# Tuning a nanobody against a Prevotella thioesterase domain-containing protein

The starting design is a nanobody that sits against the strands of a Prevotella thioesterase domain-containing protein and reaches a nearby helix.

Target sequence: MDSKHIINPWKEVEGYDCFGCSPDNPLGLHMEFQEEGEDIVCHWHPQAHFQGWVNTMHGGILSTLCDETAGWVVFRKLQTTGVTTRLDVHYKKPVMTTDDTITIRGHVIGQKRNLVTVAVTIQNQCGDTCVTCEATYYTFPPEKAREMGFTHCRVEGE

Starting nanobody: QVQLQESGGGLVQPGGSLRLSCSASGSNFILMYAGWYRQALGKQRELVANIYIGGITSYIDSVKGRFTISRDNAKNMVYLQMNSLKPEDTAVYFCNAEVLSLGDEPELYDYWGQGTQVTVSS

Structure prediction before any mutation:
Amino acid sequence: MDSKHIINPWKEVEGYDCFGCSPDNPLGLHMEFQEEGEDIVCHWHPQAHFQGWVNTMHGGILSTLCDETAGWVVFRKLQTTGVTTRLDVHYKKPVMTTDDTITIRGHVIGQKRNLVTVAVTIQNQCGDTCVTCEATYYTFPPEKAREMGFTHCRVEGE
Amino acid sequence: QVQLQESGGGLVQPGGSLRLSCSASGSNFILMYAGWYRQALGKQRELVANIYIGGITSYIDSVKGRFTISRDNAKNMVYLQMNSLKPEDTAVYFCNAEVLSLGDEPELYDYWGQGTQVTVSS
Repeated sequence: MDSKHIINPWKEVEGYDCFGCSPDNPLGLHMEFQEEGEDIVCHWHPQAHFQGWVNTMHGGILSTLCDETAGWVVFRKLQTTGVTTRLDVHYKKPVMTTDDTITIRGHVIGQKRNLVTVAVTIQNQCGDTCVTCEATYYTFPPEKAREMGFTHCRVEGE
Repeated sequence: QVQLQESGGGLVQPGGSLRLSCSASGSNFILMYAGWYRQALGKQRELVANIYIGGITSYIDSVKGRFTISRDNAKNMVYLQMNSLKPEDTAVYFCNAEVLSLGDEPELYDYWGQGTQVTVSS
């Protein structure tokens, strides 16, 4: 399965400083995304300052990783933007701030009108599923997304 | 279940102003989208203005600069401020909303109000 880097569609947008994906937000998560078939994938490195309990990733940060990944599924697969309406997050195993690389993976599992459901998982470096999430997004019409500065969400070589 | 109720219509002279209100009532819902439509006698219903959750708006050309749509999410209210009214603005004005019903299985539903008459005449 080829993995292709997704070009950030927001980098040239005035005021863009997303906590999840802006490379320029000094407090941000700095997530970057790849496309692997139907999946949108982020390989991410935990850091100590994101802890909740000692050496353990804060559950809220893990939920943010899921939410951002679901948003990028919408950008890439639906070529629009939207707002999160629901996150249903299940924490199955701790993610440690000392873990090496974790993988956040998402794909569309349903769509009814402008309401899109995305399944997201977080796996540790051993392949254990540590978090599962169902995210629900309300999507905007493409012309409204363009007014917000969203253009196309492309992969390298497109 | 959600119900939409318009108010604020009436008779005004050209150049006057009216403020239409749309109250969304019910339990466990979010207004994702709201729009004002109008239908003049013998004409098709047309969009006038709309607003999405997050505040993004649009207007038809004939009302730009004269009409302002807004919303109050805490009260589930949508407003249409109509200034510099003209006889061609005479119509029945309808509130429309796309509503996310919250619960075990969230879904989107469309609702329409009954309409409120706006008449602009000298």

Residues are numbered sequentially along each chain, without an antibody numbering scheme. All structures and outcomes here are computed, and none has been confirmed by experiment.

The binder's CDR1 loop rests Met32 on target Tyr138. In CDR2, Tyr52 and Ile56 cover the target's Phe140 region, and Ser58 hydrogen-bonds to target Lys144. CDR3 lays Leu100 and Leu108 against target Leu115, while its acidic Glu98, Glu107 and Asp110 pair with target Arg113 and Lys112.

## 1. Positions 58, 98, 100 and 103

Will p.Ser58Thr/p.Glu98Leu/p.Leu100Val/p.Gly103Ser let the binder engage the target more strongly?

No, it is predicted to engage far less strongly, with no reliable placement on the target. Leucine cannot reproduce Glu98's salt bridge to target Arg113 or its hydrogen bond to Tyr138, and valine shortens Leu100's reach toward target Thr85 and Leu115. Either could matter, but four simultaneous mutations hide the cause.

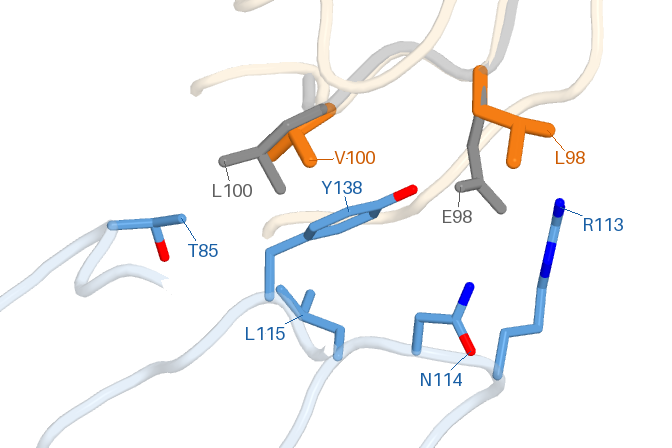
Mutations p.Glu98Leu/p.Leu100Val are overlaid on the earlier pose near target Arg113, Leu115 and Tyr138, with old side chains gray, new ones orange and target residues blue. Throughout, dashed lines are the polar contacts of just the one model drawn; the text counts only contacts that most of the models share.

## 2. Position 106

With p.Pro106Leu, does the binder become less sticky toward the target?

No, it is predicted to become stickier. Pro106 in CDR3 only grazes target Arg86 and Leu115, whereas leucine settles against Arg86 and Thr136. Binder Asp104 also gains a backbone hydrogen bond to Arg86. A longer nonpolar side chain and a freer backbone probably help the loop fit the strands. This becomes the best design so far.

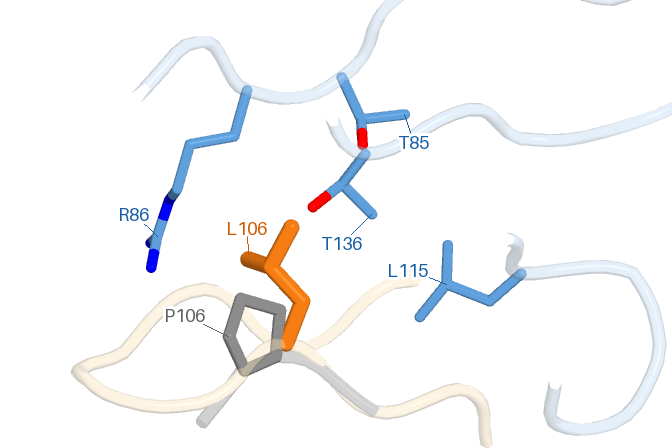
Mutation p.Pro106Leu is shown beside target Arg86, Leu115 and Thr136.

## 3. Positions 52 and 108

What happens to binding if we go with p.Tyr52Phe/p.Leu108Ala?

Predicted binding is roughly unchanged. Phe52 keeps target Phe140 and Lys144 but trades Tyr138 and Pro141 for Glu147 and Met148. Ala108 gives up packing on target Arg113, Asn114 and Leu115, keeps Tyr138, and makes a backbone hydrogen bond to Arg113. Binder Met32 and Tyr33 gain contacts while Ile56 and Ser58 lose some, so the shifts seem to cancel. Neither mutation is kept.

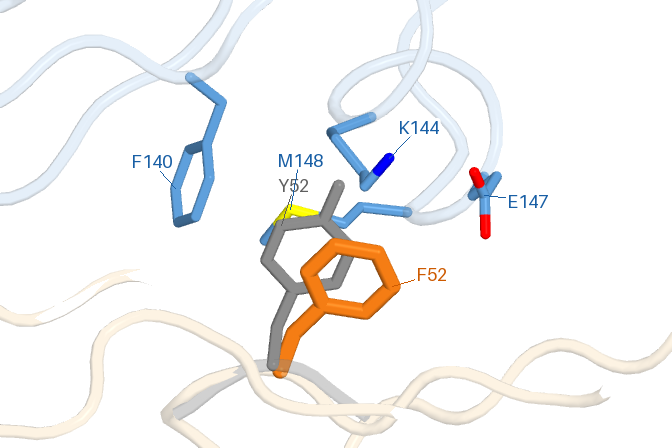
Mutation p.Tyr52Phe is shown near target Phe140, Lys144, Glu147 and Met148, with the old binder overlaid on the new pose.

## 4. Positions 52 and 108 again

Does p.Tyr52Pro/p.Leu108Phe give the target a stronger partner than the best design so far?

No, the predicted partner is much weaker, and its position is uncertain. Proline removes the ring lying on target Phe140 and constrains the CDR2 backbone. Phenylalanine may also crowd Leu108's niche among target Arg113, Asn114, Leu115 and Tyr138.

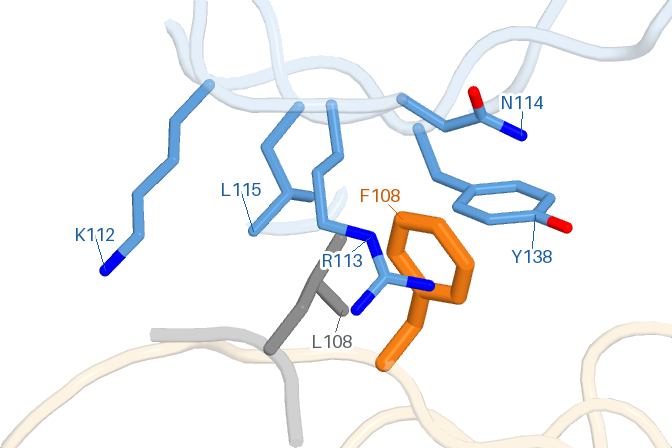
Mutation p.Leu108Phe is shown among target Arg113, Asn114, Leu115 and Tyr138.

## 5. Positions 58, 103, 108 and 109

What does p.Ser58Asn/p.Gly103Glu/p.Leu108Ile/p.Tyr109Trp do to binding?

It severely impairs predicted binding, leaving no dependable pose. Gly103 hydrogen-bonds to target Arg86 through its backbone, and a side chain might disturb that geometry. The candidate also alters Ser58's link to target Lys144, reshapes Leu108 and enlarges Tyr109, which only brushes target Arg113. No single cause stands out.

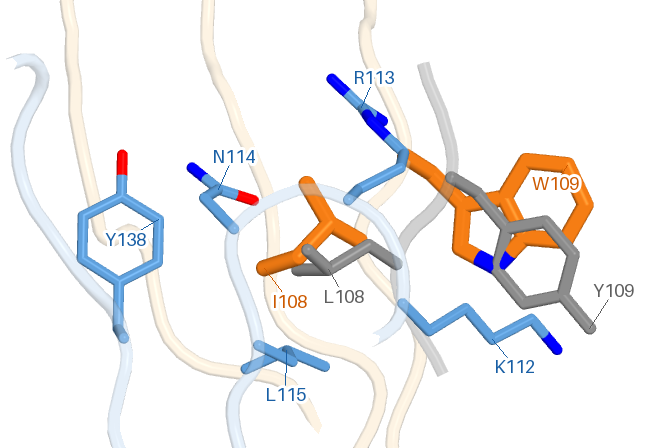
Mutations p.Leu108Ile/p.Tyr109Trp are shown near target Arg113, Leu115 and Tyr138.

## 6. Positions 103 and 110

Will p.Gly103Leu/p.Asp110Asn tighten the binder's hold on the target?

No, the modelled hold is far looser, without a trustworthy placement. Asparagine resembles Asp110 in shape but lacks the charge for its salt bridge to target Arg113. Leucine meanwhile replaces the flexible glycine beside target Arg86. Either change could be responsible.

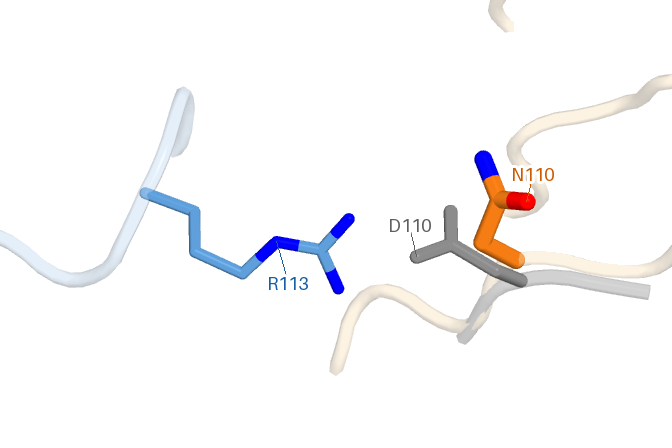
Mutation p.Asp110Asn is shown beside target Arg113.

## 7. Position 33

Does p.Tyr33Lys make the binder less sticky?

Yes, it is predicted to be much less sticky, with no convincing pose. Tyr33 in CDR1 makes only glancing contact with target Tyr138, so direct contacts do not explain the drop. The ring may support the binder's own loops, or lysine may be unwelcome near this positively charged target surface.

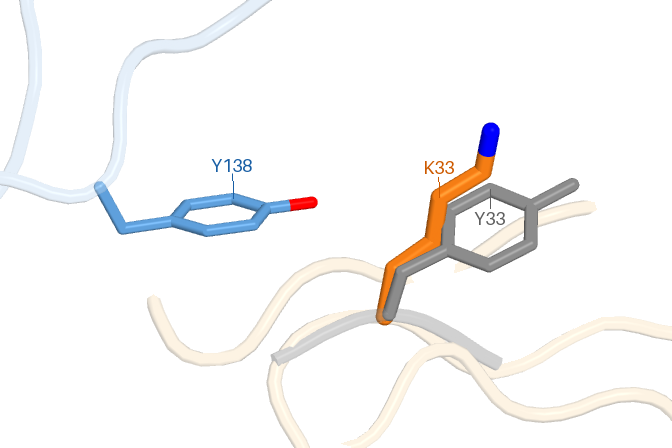
Mutation p.Tyr33Lys is overlaid on the earlier pose near target Tyr138.

## 8. Positions 52 and 110

How does binding respond to p.Tyr52Asp/p.Asp110Gln?

Predicted binding gets much weaker, and the pose becomes unreliable. A short, charged aspartate seems a poor substitute for Tyr52's broad contact with target Tyr138, Phe140, Pro141 and Lys144. Neutral glutamine also cannot replace Asp110's salt bridge to target Arg113.

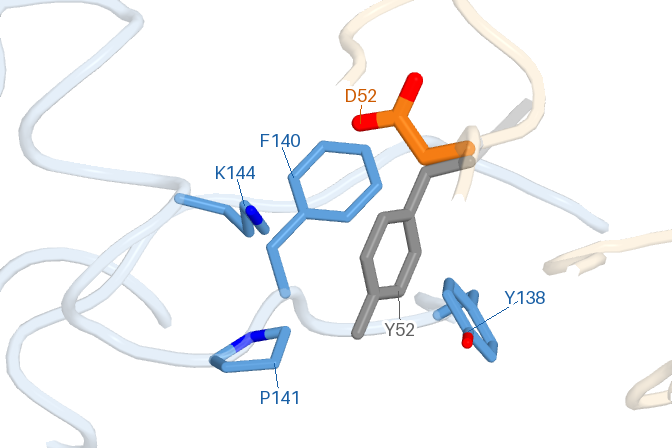
Mutation p.Tyr52Asp is overlaid on the earlier pose near target Tyr138, Phe140 and Lys144.

## 9. Positions 52 and 103

Is the p.Tyr52Lys/p.Gly103Leu candidate a stronger partner for the target?

No, it is a far weaker one in the prediction, with no clear docking position. Lysine would swap Tyr52's ring for a positive charge near target Lys144, inviting repulsion. The glycine that bonds to target Arg86 changes too, so the two effects cannot be separated.

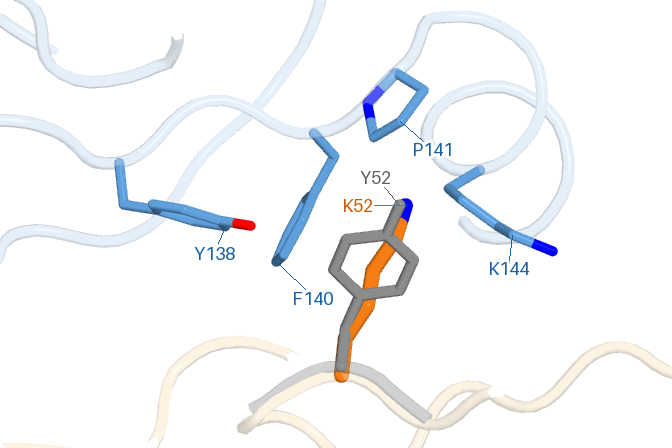
Mutation p.Tyr52Lys is overlaid on the earlier pose near target Phe140, Pro141 and Lys144.

## 10. Positions 54 and 104

What effect does p.Gly54Leu/p.Asp104Pro have on binding?

It enhances predicted binding. Gly54 in CDR2 has no consistent contact, but leucine reaches the hydrophobic target residues Val83 and Phe140, while binder Ile56 lets go of Phe140. Pro104 preserves the backbone hydrogen bond to target Arg86 and may stiffen CDR3. Both are plausible contributors, and both carry forward into the new best design so far.

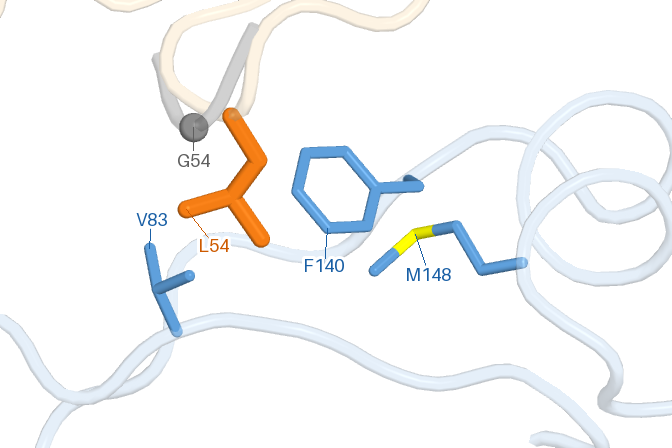
Mutation p.Gly54Leu is shown near target Val83, Phe140 and Met148.

## 11. Positions 30, 31, 56 and 58

Will p.Ile30Arg/p.Leu31Ile/p.Ile56Phe/p.Ser58Asp help the binder engage more strongly?

Yes, stronger engagement is predicted. Asp58 turns a hydrogen bond to target Lys144 into a salt bridge, though it sits near the similarly charged Glu147. Phe56 keeps target Met148 but leaves Lys144. In CDR1, Arg30 now skims target Thr84 and Thr85, while position 31 still has no lasting contact. Binder Leu102 adds a backbone hydrogen bond to target Arg86. All four mutations join the best design so far.

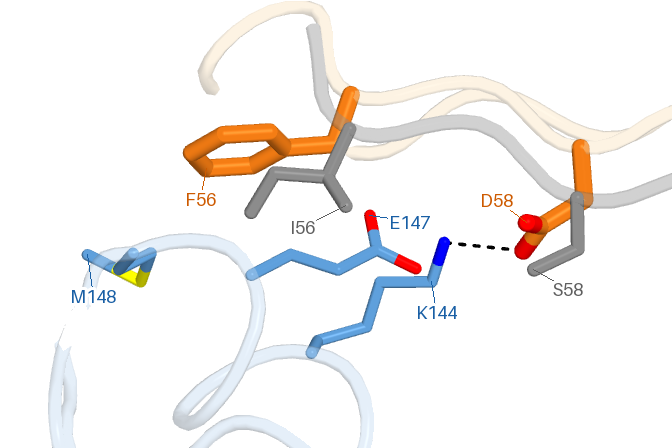
Mutations p.Ile56Phe/p.Ser58Asp are shown beside target Lys144, Glu147 and Met148.

## 12. Positions 98 and 100

With p.Glu98Tyr/p.Leu100Arg, does the binder lose stickiness?

Yes, it is predicted to lose a great deal, and no credible pose emerges. Tyrosine removes the charge that pairs with target Arg113. Arginine puts a positive group where Leu100 nestles against target Thr85 and Leu115. Both seem ill suited to a surface already rich in basic residues.

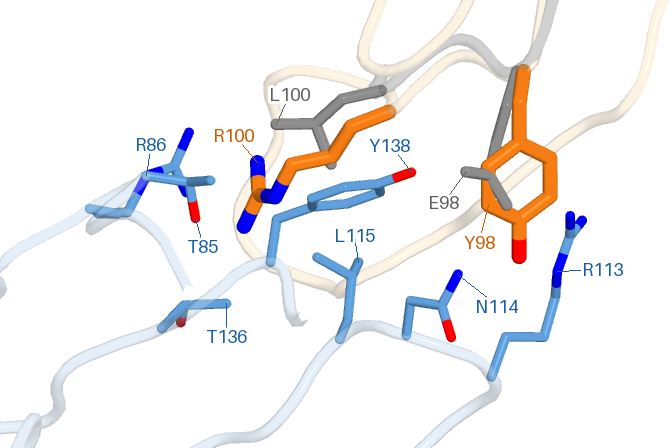
Mutations p.Glu98Tyr/p.Leu100Arg are overlaid on the earlier pose near target Thr85, Arg113, Leu115 and Tyr138.

## 13. Position 108

What happens to binding with p.Leu108Trp?

Computed binding weakens sharply, and the binder's placement becomes doubtful. Leu108 fits among target Arg113, Asn114, Leu115 and Tyr138, with a backbone hydrogen bond to Arg113. Tryptophan is probably too bulky for this niche, consistent with alanine being tolerated in candidate 3.

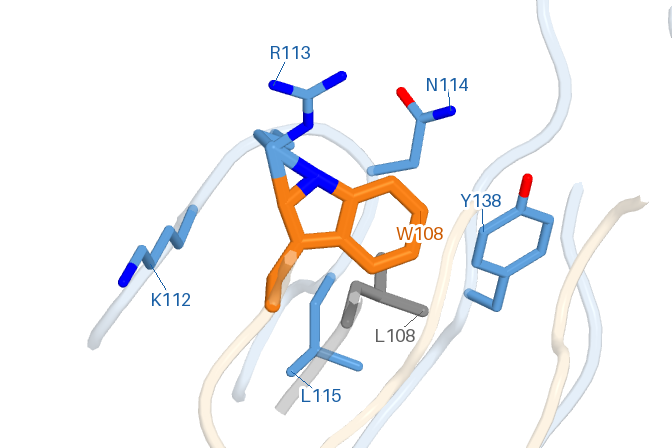
Mutation p.Leu108Trp is shown among target Arg113, Asn114, Leu115 and Tyr138.

## 14. Positions 30, 32, 52 and 54

Does p.Arg30Ser/p.Met32Leu/p.Tyr52Phe/p.Leu54Phe offer the target a stronger partner?

No, it offers a much weaker predicted partner. Leu32 and Phe52 keep their predecessors' contacts, but Ser30 loses the light touch on target Thr84 and Thr85, and Phe54 holds target Val83 without Phe140. Binder Ile53 also leaves Phe140, and Glu98 stops packing against target Tyr138. Poorer coverage of these two rings may contribute, though no mutation is isolated.

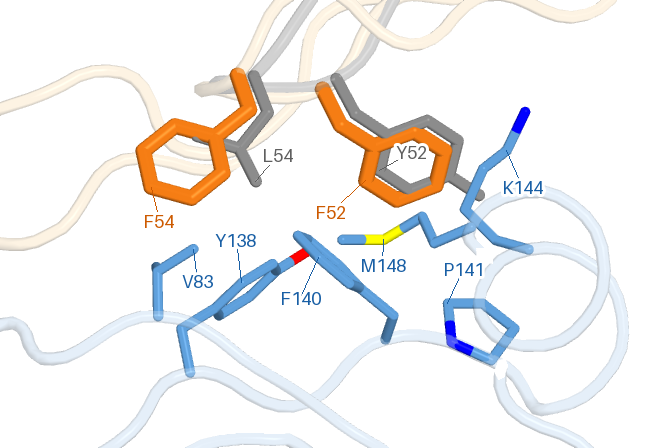
Mutations p.Tyr52Phe/p.Leu54Phe are shown near target Val83, Phe140 and Lys144.

## 15. Positions 56 and 58

What does p.Phe56Ile/p.Asp58Ser do to binding?

It leaves predicted binding about the same and is not kept. Restored Ile56 touches target Lys144 as well as Met148, and Ser58 exchanges the Lys144 salt bridge for a hydrogen bond, easing the charge conflict with Glu147. This suggests that candidate 11 owes its gain more to the CDR1 mutations, although their sparse contacts do not show how.

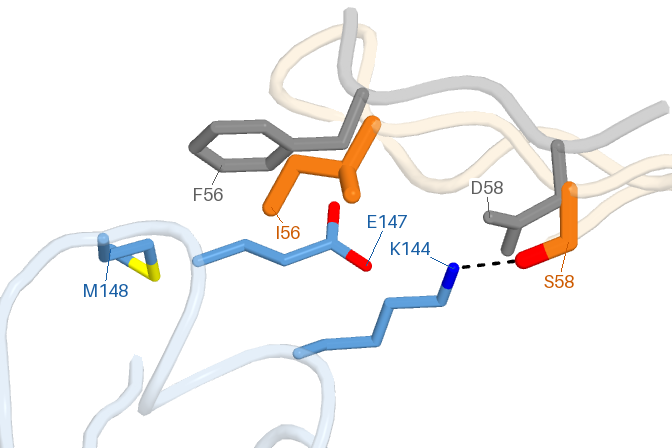
Mutations p.Phe56Ile/p.Asp58Ser are shown beside target Lys144, Glu147 and Met148.

## 16. Position 98

Will p.Glu98Lys let the binder grip the target more strongly?

No, the predicted grip is far weaker. Glu98's salt bridge to target Arg113 and its contacts with Tyr138 disappear, and lysine places a positive charge next to the arginine. This lone mutation supports a preference for an acid here, in keeping with the candidates carrying leucine or tyrosine.

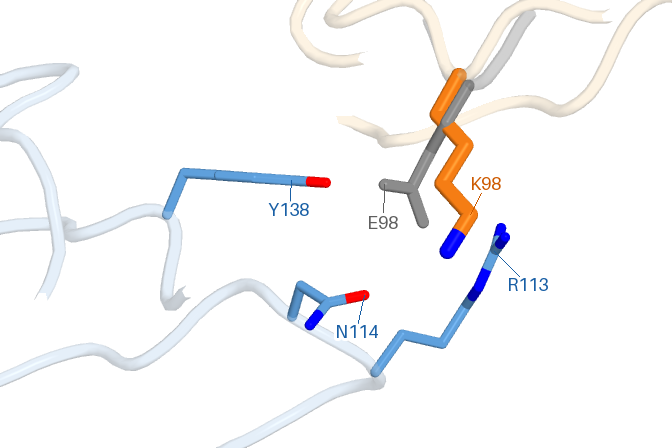
Mutation p.Glu98Lys is shown near target Arg113, Asn114 and Tyr138.

## What this target wants from a binder

The best design overall is candidate 11, carrying p.Ile30Arg/p.Leu31Ile/p.Gly54Leu/p.Ile56Phe/p.Ser58Asp/p.Asp104Pro/p.Pro106Leu. Its interface is confidently modelled, and it is predicted to bind far better than the starting nanobody.

Final nanobody: QVQLQESGGGLVQPGGSLRLSCSASGSNFRIMYAGWYRQALGKQRELVANIYILGFTDYIDSVKGRFTISRDNAKNMVYLQMNSLKPEDTAVYFCNAEVLSLGPELELYDYWGQGTQVTVSS

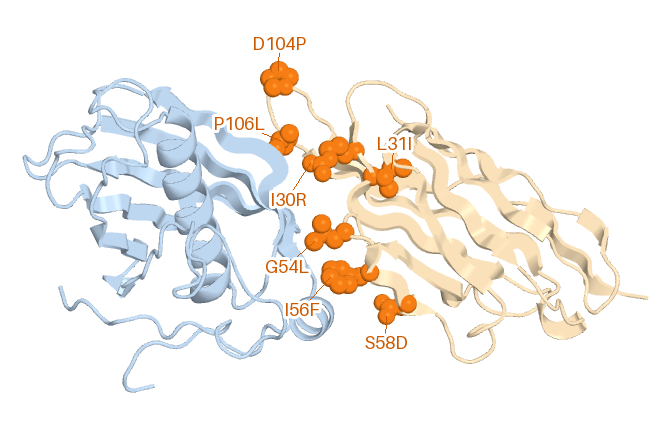
The final complex shows the target in pale blue and the binder in pale orange, with side chains that differ from the start as orange spheres.

The predictions favor acidic binder residues facing the target's basic loop and strand: Glu98 and Asp110 at Arg113, and Glu107 at Lys112. The evidence is strongest for Glu98, since Asp110 changes only in combinations and Glu107 is never varied.

They also favor moderately sized nonpolar side chains along the strands. Binder Leu106 meets target Arg86 and Thr136, Leu100 and Leu108 surround target Leu115, and Met32 covers target Tyr138. In CDR2, an aromatic ring at 52 alongside Ile53 and Leu54 suits target Phe140. Binder positions 56 and 58 accept either pairing tried against the helix.

The backbone of binder residues 102 to 104 holds target Arg86, and Gly103 looks worth preserving, although it is never mutated alone. The clearest things to avoid, by these predictions, are lysine at binder position 33 or 98 and tryptophan at 108.